Student: How does a small helical protein hold a surface that is greasy in one stretch and polar or charged in the next? An oily face suits the first and wastes the second, and a polar face does the reverse. These are the two chains.
Target, a bacterial response regulator: METNHKISILVVEDNLDHIELMVKALQKSSRACEIKIARDGQEALEILGLQGKGEKTTKKYIPQLIMLDIRLPKLDGEEVLRKIRNDPRLKLVPVVVLTTSARDDEVKRMYELGANSYIVKPSQFEEFLERIQHIETYWGTINVSPTKSVSFKEEQDES
Starting binder, a minibinder: QSLYGGEITEEQARGALELAREFSKRFDSEEEKEEFERLFEEFLERAREKDPEALILVVRSLLAGMLPPDPKIQADHQIKELRKQIAELDQ

Structure prediction before any mutation:
């Protein structure tokens, strides 16, 4: 049973300097973000419970946002994204691709694979930081976390 | 299993609609902007009763699409995905 009502974010990135910058940005808000880091595609799949065919563990981790570098060691990010979109638990989780280049054919391919958006690193990082704080505030406010309605189905329906 | 099990409130519905309008401001074509907003209104009205979890996930997708400071949003892809989500409500 998850009780953290903050934004849970998976960051898939190999570059330690970029990880540090992203984590600092994500933690700049006083709101607790639950951040998990994967430094390659294999680790990302393990964290998401997509490793192996048999589901040996129940899928308990569903992040609210995945930030995914498409150029990862070992298992590339396109394969990670494909696996996410083919998994019934995860197929609608938002994915923002982190890329060093935004050639039109690469962007089109990322969207065809199911990316929700992309950012070009590092040049777009500063403005990205500002927008993360906006998303966090908005998500906490309209977190349709039916936390208010789920707990009791609303004790008085219909006023 | 429904993560929420509850209904989407009117305030939440208004917020989702406002977000969709902010998202579609980034479309290049007024025709695509209007079509997306119309489809999102239809999706919102139906999903809030039939599948609140799908509504939540679509709203999260819109938020994620607004994260980049200068996003290239492909309106045709967004419209296609929204039509797909609407069609899935009939299942």
């Amino acid at each position: 049973m998850e009780t953290n009502h903050k934004i849970s974010i998976l960051v898939v990135e190999d570059n330690l300097d970029h990880i540090e910058l992203m984590v600092k940005a994500l933690q700049k808000s006083s709101r607790a973000c639950e951040i998990k880091i994967a430094r390659d595609g294999q680790e990302a799949l393990e964290i998401l419970g997509l490793q192996g065919k048999g589901e040996k563990t129940t899928k308990k981790y569903i992040p609210q946002l995945i930030m995914l570098d498409i150029r990862l060691p070992k298992l590339d990010g396109e394969e990670v994204l494909r696996k996410i979109r083919n998994d019934p638990r995860l197929k609608l989780v938002p994915v923002v691709v982190l890329t060093t280049s935004a050639r039109d054919d690469e962007v089109k391919r990322m969207y065809e694979l199911g990316a929700n958006s992309y950012i070009v690193k590092p040049s777009q990082f500063e403005e990205f930081l500002e927008r993360i704080q906006h998303i966090e505030t908005y998500w906490g406010t309209i977190n349709v976390s039916p936390t208010k309605s789920v707990s009791f189905k609303e004790e008085q329906d219909e006023s | 299993q429904s993560l929420y099990g509850g209904e989407i409130t009117e305030e939440q519905a208004r917020g989702a609609l406002e977000l969709a309008r902010e998202f579609s401001k980034r479309f290049d074509s007024e025709e695509e902007k209007e079509e997306f907003e119309r489809l999102f209104e239809e999706f919102l009205e139906r999903a809030r009763e039939k599948d609140p979890e799908a509504l939540i996930l679509v709203v999260r997708s819109l938020l994620a699409g607004m994260l980049p400071p200068d996003p290239k949003i492909q309106a045709d892809h967004q419209i296609k995905e929204l039509r797909k989500q609407i069609a899935e409500l009939d299942q």

Tutor: That is the problem here. On the target, Phe128, Ile132, Ile135, Tyr138 and Trp139 offer helix surface for greasy contacts. Nearby sit the charges of Lys91, Asp104 and Arg131, and loops around Leu92 and Asn116 with polar groups to satisfy. Everything we say about binding is a plausible guess by a structure prediction model; nobody has measured any of it. For the starting binder, the model finds no arrangement on the target that can be trusted. It is our first template, and a variant replaces it only if predicted to be better.

Student: Start with Ser61→Leu, in the binder's third helix. It trades a small polar side chain for a larger greasy one. Is the complex more or less stable?

Tutor: Less stable, according to the prediction, so the template stays. Neither version has a reliable pose, so there are no contacts to explain the result. One possibility is that a bulky greasy group suits this spot poorly.

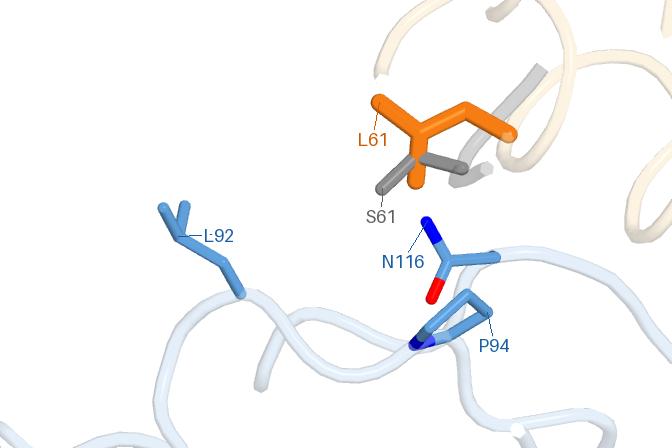
Ser61→Leu, with the old side chain in gray, the new one in orange and the target's Leu92, Pro94 and Asn116 in blue. Each close-up shows one of several predicted models, with close polar atoms joined by dashes; the text follows the consensus of the predictions, so the two can differ.

Student: Next, Met66→Glu, near the end of the same helix. A flexible greasy side chain becomes a negatively charged one. What does that do to binding?

Tutor: It impairs it, in the model's estimate, and the template is still the starting binder. Again there is no dependable pose before or after. The likeliest reading is that a charge is unwelcome where a greasy side chain was, but no contact confirms it.

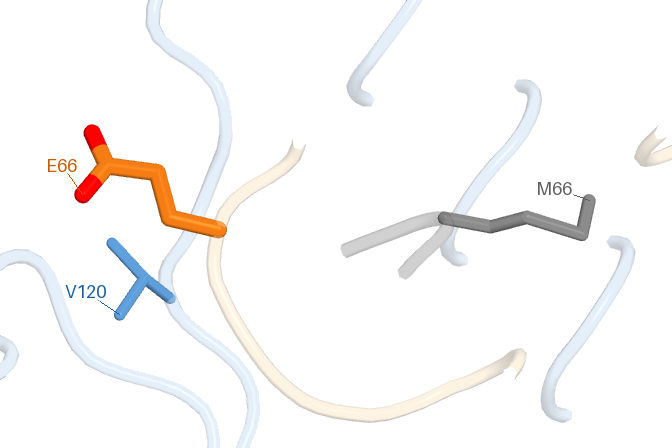
Met66→Glu near the target's Val120, with the old binder laid onto the new pose.

Student: Pro68→Asn is in the loop just after that helix. Rigid proline gives way to a polar side chain. Tighter, looser or the same?

Tutor: Tighter, and by a large margin, in the prediction. The variant becomes the template. The proline had no trustworthy contacts to compare, but Asn68 now hydrogen-bonds through its side chain to the backbone of the target's Tyr118. Proline's side chain cannot hydrogen-bond at all, which probably accounts for part of the gain.

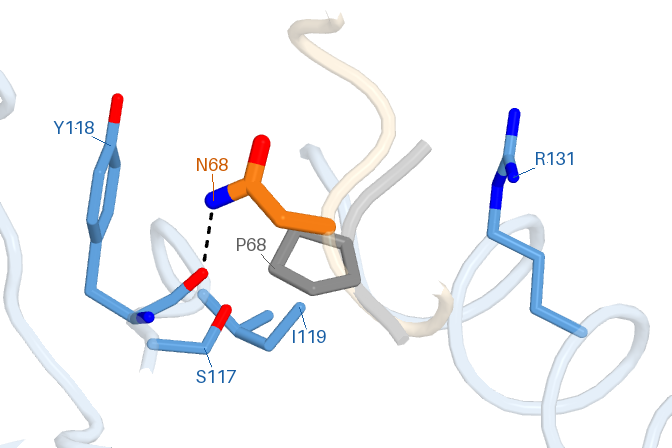
Pro68→Asn beside the target's Ser117, Tyr118, Ile119 and Arg131.

Student: With Asn68 in place, take Tyr4→Phe, in the loop near the start of the binder. Only the hydroxyl goes. How does it fare?

Tutor: Likely on par with the template, which is kept. Tyr4 rests against the target's Leu92 and Ser149, whereas Phe4 makes only a faint contact with Val144. As the predicted binding hardly moves, the tyrosine's contacts here probably contribute little.

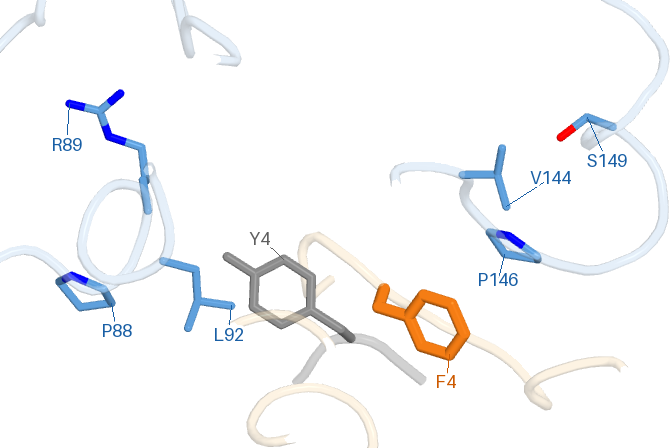
Tyr4→Phe near the target's Pro88, Arg89, Leu92, Val144, Pro146 and Ser149.

Student: Back to the third helix for Leu57→Tyr. It is larger, aromatic, and has a hydroxyl. Does affinity improve?

Tutor: Yes, predicted affinity improves, and this variant is the new template. Leu57 packs against the target's Leu92. Tyr57 keeps that contact and adds a hydrogen bond to Asn116, while the binder's Arg60 loses its touch on Pro146. Tyrosine probably suits the spot because it can serve a greasy neighbor and a polar one at once.

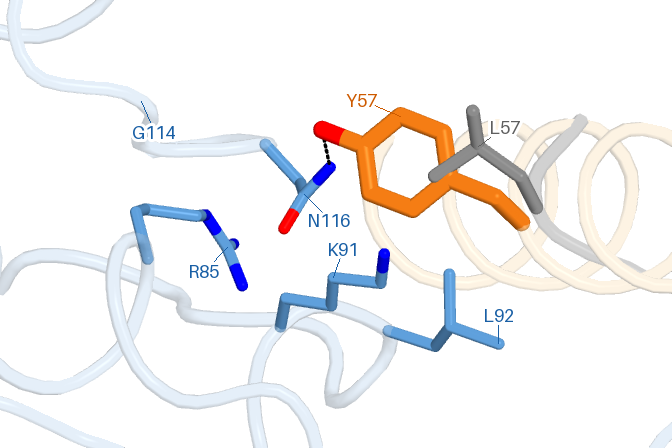
Leu57→Tyr among the target's Arg85, Lys91, Leu92, Gly114 and Asn116.

Student: Now a double variant, Tyr4→Asn/Ile73→Leu. The first puts a small polar group in the early loop, and the second reshapes a greasy side chain in the fourth helix. Is binding tightened or loosened?

Tutor: Loosened, by the look of the prediction, so the template with Tyr57 stays. Tyr4 touches the target's Leu92 and Pro146, but Asn4 holds nothing steadily. At 73, isoleucine's contact with Tyr118 is exchanged for leucine's with Asp104 and Val107. The lost contacts at position 4 may matter, but the two mutations came together, so the blame can't be divided.

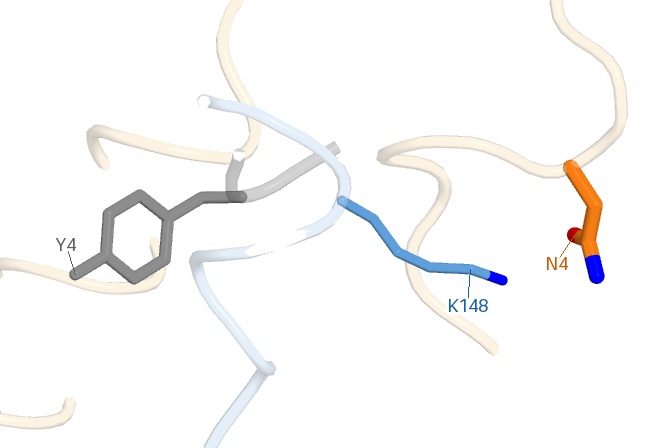
Tyr4→Asn near the target's Lys148, with the old binder laid onto the new pose.

Student: What about Ile56→Met, in the third helix? Both are greasy, but methionine is longer and more flexible.

Tutor: The complex is predicted to be less stable, and the template holds. Ile56 packs on the target's Val144; Met56 reaches Ile142 and Asn143 instead. One set of contacts replaces another, so they don't clearly explain the drop. Methionine's floppier chain may be part of it.

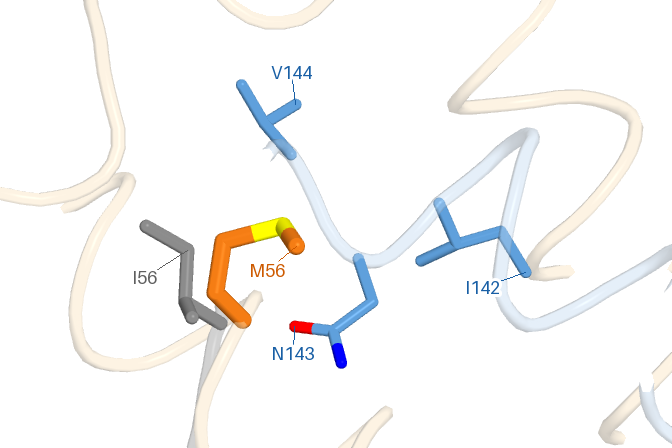
Ile56→Met beside the target's Ile142, Asn143 and Val144.

Student: Glu53→Ser, earlier in that helix, removes a negative charge and most of the side chain. What is the effect?

Tutor: Binding is impaired, the model suggests, and the template is unchanged. Glu53 lies along the target's Leu92, while Ser53 scarcely reaches it. Serine is probably just too short.

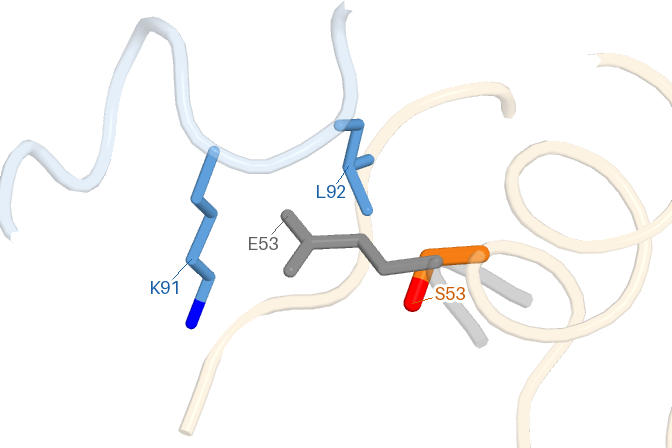
Glu53→Ser near the target's Lys91 and Leu92.

Student: Then Leu63→Gln, in the middle of the third helix. It is similar in size but polar. What is the verdict?

Tutor: Looser, by prediction, and the template stays. Leu63 sits against the target's Ile135, Tyr138, Trp139 and Asn143. Gln63 keeps Tyr138 and Trp139 and gains a hydrogen bond to Tyr138's backbone, but loses the other two. Elsewhere, Asn68 picks up Ile119, while Leu19 and Glu22 let go of Tyr138 and Arg60 loses a hydrogen bond to Asn143. A polar side chain is probably a poor match for so greasy a patch, even with one new hydrogen bond.

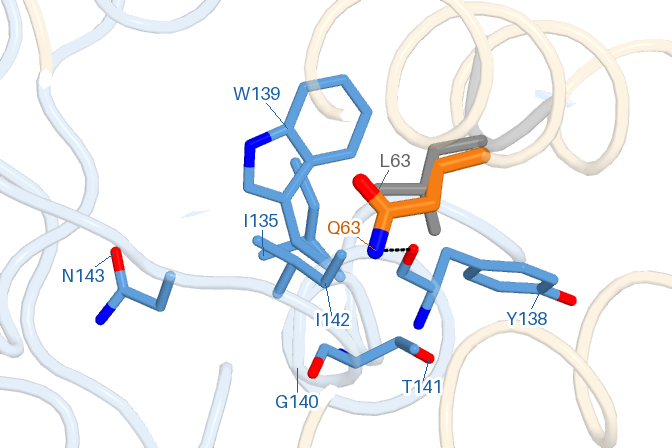
Leu63→Gln among the target's Ile135, Tyr138, Trp139, Gly140, Thr141, Ile142 and Asn143.

Student: Glu22→Asp, in the first helix, keeps the negative charge on a shorter side chain. How would that variant do?

Tutor: Likely on par with the template, which isn't replaced. Both residues pack on the target's Tyr138, and Asp22 adds hydrogen bonds to His134 and Tyr138. Leu3 also gains Pro88, while Gln74 loses Ser117. The extra bonds bring no predicted benefit, perhaps because they lie in a polar setting where water competes.

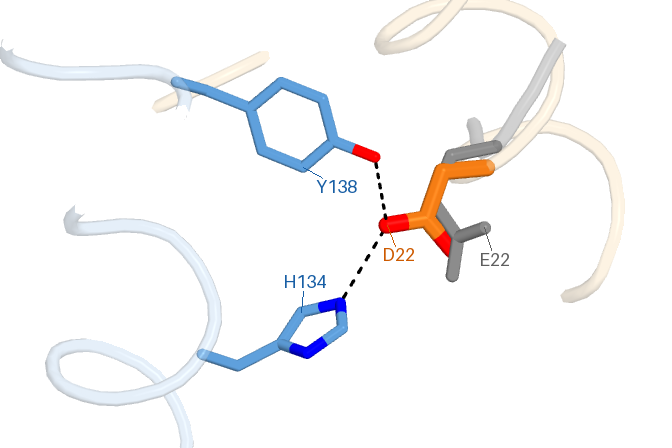
Glu22→Asp beside the target's His134 and Tyr138.

Student: His77→Phe, in the fourth helix, swaps one aromatic ring for a greasier one. Does it help affinity?

Tutor: No, affinity drops in the prediction, and the template stays. Either ring packs on the target's Tyr111. Gln74 loses its contact with Ser117, but the Asp22 variant lost that too at no predicted cost. The contacts therefore leave this result unexplained.

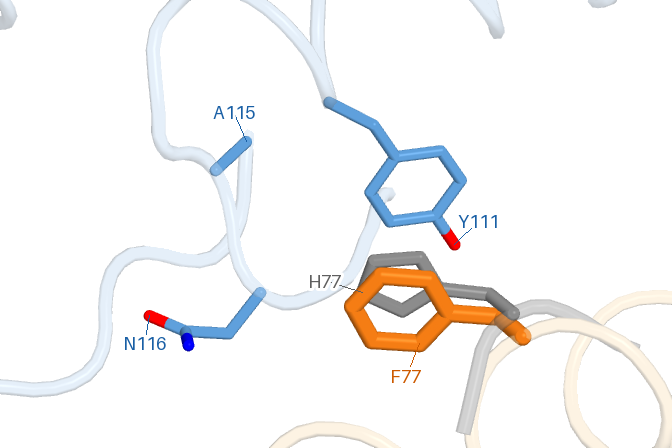
His77→Phe near the target's Tyr111, Ala115 and Asn116.

Student: Another pair, Leu19→Ala/Ile56→Val, trims greasy side chains in the first and third helices. Tightened or loosened?

Tutor: Seemingly neither, as far as the model can tell, and the template is retained. Leu19 touches the target's Tyr138 and Ile142; Ala19 keeps only Tyr138. Ile56 packs on Val144, while Val56 just grazes Ile142. Glu22 gains packing and a hydrogen bond with His134, which may offset the trimming, though the pair can't be separated.

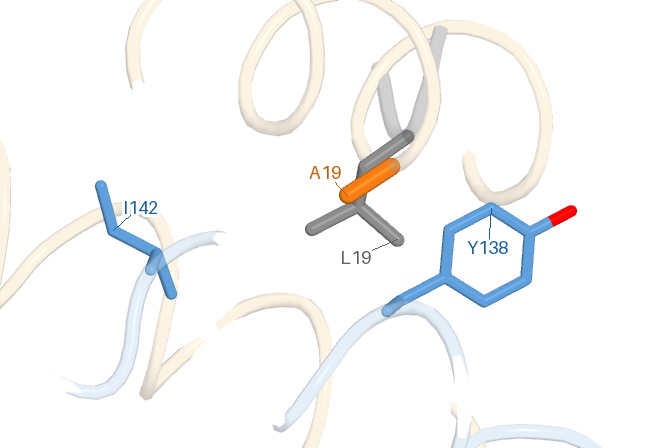
Leu19→Ala beside the target's Tyr138 and Ile142.

Student: Consider Arg60→Asn/Ile73→Arg. A positive charge leaves the third helix and another enters the fourth. More stable or less?

Tutor: More stable, the model predicts, so this double variant becomes the template. Arg60 packs on the target's Pro94 and hydrogen-bonds to Asn143 and to the backbones of Leu92 and Val144. Asn60 keeps only Pro94 and the Leu92 backbone. Ile73 packs on Tyr118; Arg73 keeps that, adds Val107 and the backbone of Ala102, and forms a salt bridge with Asp104. That pairing of opposite charges is a plausible source of the gain, but neither mutation was tried alone.

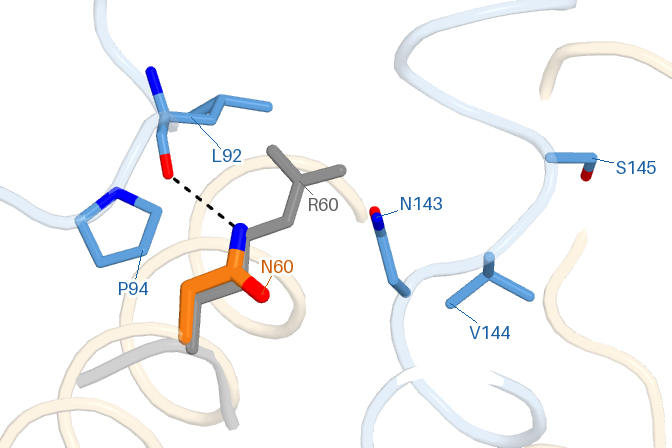
Arg60→Asn near the target's Leu92, Pro94, Asn143, Val144 and Ser145.

Student: With Asn60 and Arg73 now in the template, what does Ser2→Glu do, close to the binder's start?

Tutor: No effect on binding is expected, and the template stands. Neither Ser2 nor Glu2 has a lasting contact with the target, so the new charge probably has nothing to act on.

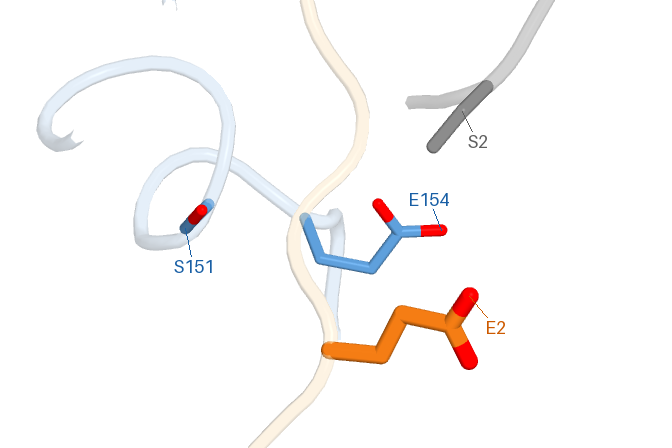
Ser2→Glu near the target's Ser151 and Glu154, with the old binder laid onto the new pose.

Student: Position 53 again, this time Glu53→Arg, which reverses the charge. Tighter, looser or the same?

Tutor: Looser, in the model's view, and the template is kept. In it, Glu53 forms a salt bridge with the target's Lys91 and packs on Leu92. Arg53 retains only Leu92. Glu22 gains a hydrogen bond to His134 and Asn60 one to Asn143, but Tyr57 and Gln78 lose theirs to Asn116. Placing a positive charge near Lys91 is the probable fault.

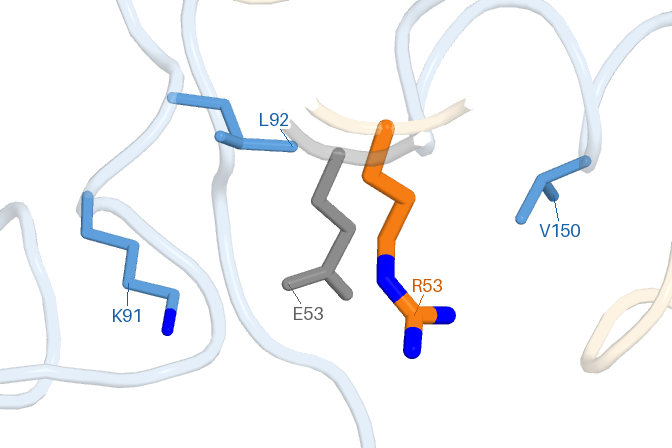
Glu53→Arg near the target's Lys91, Leu92 and Val150.

Student: Which design is best overall, then?

Tutor: The one with Asn68, Tyr57, Asn60 and Arg73. It is predicted to bind far better than the starting binder, and its modelled interface is a confident one.
Best design: QSLYGGEITEEQARGALELAREFSKRFDSEEEKEEFERLFEEFLERAREKDPEALIYVVNSLLAGMLNPDPKRQADHQIKELRKQIAELDQ

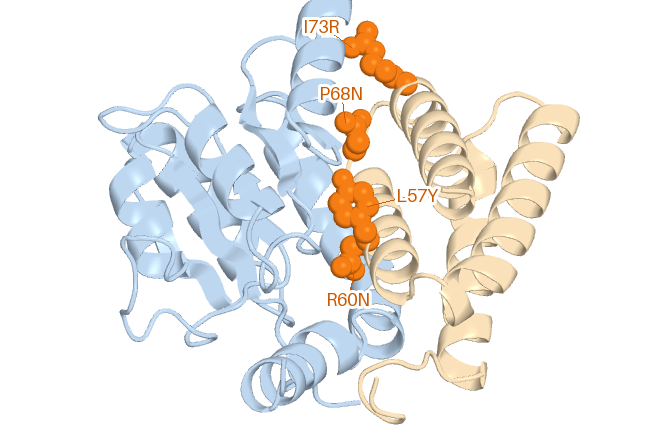
The whole complex, target in pale blue and binder in pale orange, with the side chains that differ from the start as orange spheres.

Student: So what does this target want from a binder?

Tutor: The predictions favor a greasy core on the third helix. Leu63 belongs against Ile135, Tyr138 and Trp139, where glutamine does worse. Leu67, never varied, packs among Leu65, Phe128, Ile132 and Ile135. Met66 looks better than glutamate, though that comparison had no reliable pose.

Around the core, they favor side chains matched to their neighbors: an acid at 53 for Lys91, long enough to lie on Leu92; tyrosine at 57 for Leu92 and Asn116; asparagine at 68 for Tyr118's backbone. Arginine at 73, facing Asp104, looks promising, but it was only tested together with Asn60. Histidine at 77 is preferred to phenylalanine, for reasons the contacts don't show.

Other places are forgiving. Position 2 touches nothing, Glu22 can shorten to aspartate, and Tyr4 can lose its hydroxyl. Position 56 does worse with methionine, while valine there, tried only alongside Ala19, costs nothing visible.

What to avoid, then, is a polar group in the greasy patch, a positive charge beside Lys91, and a side chain too short to reach its partner.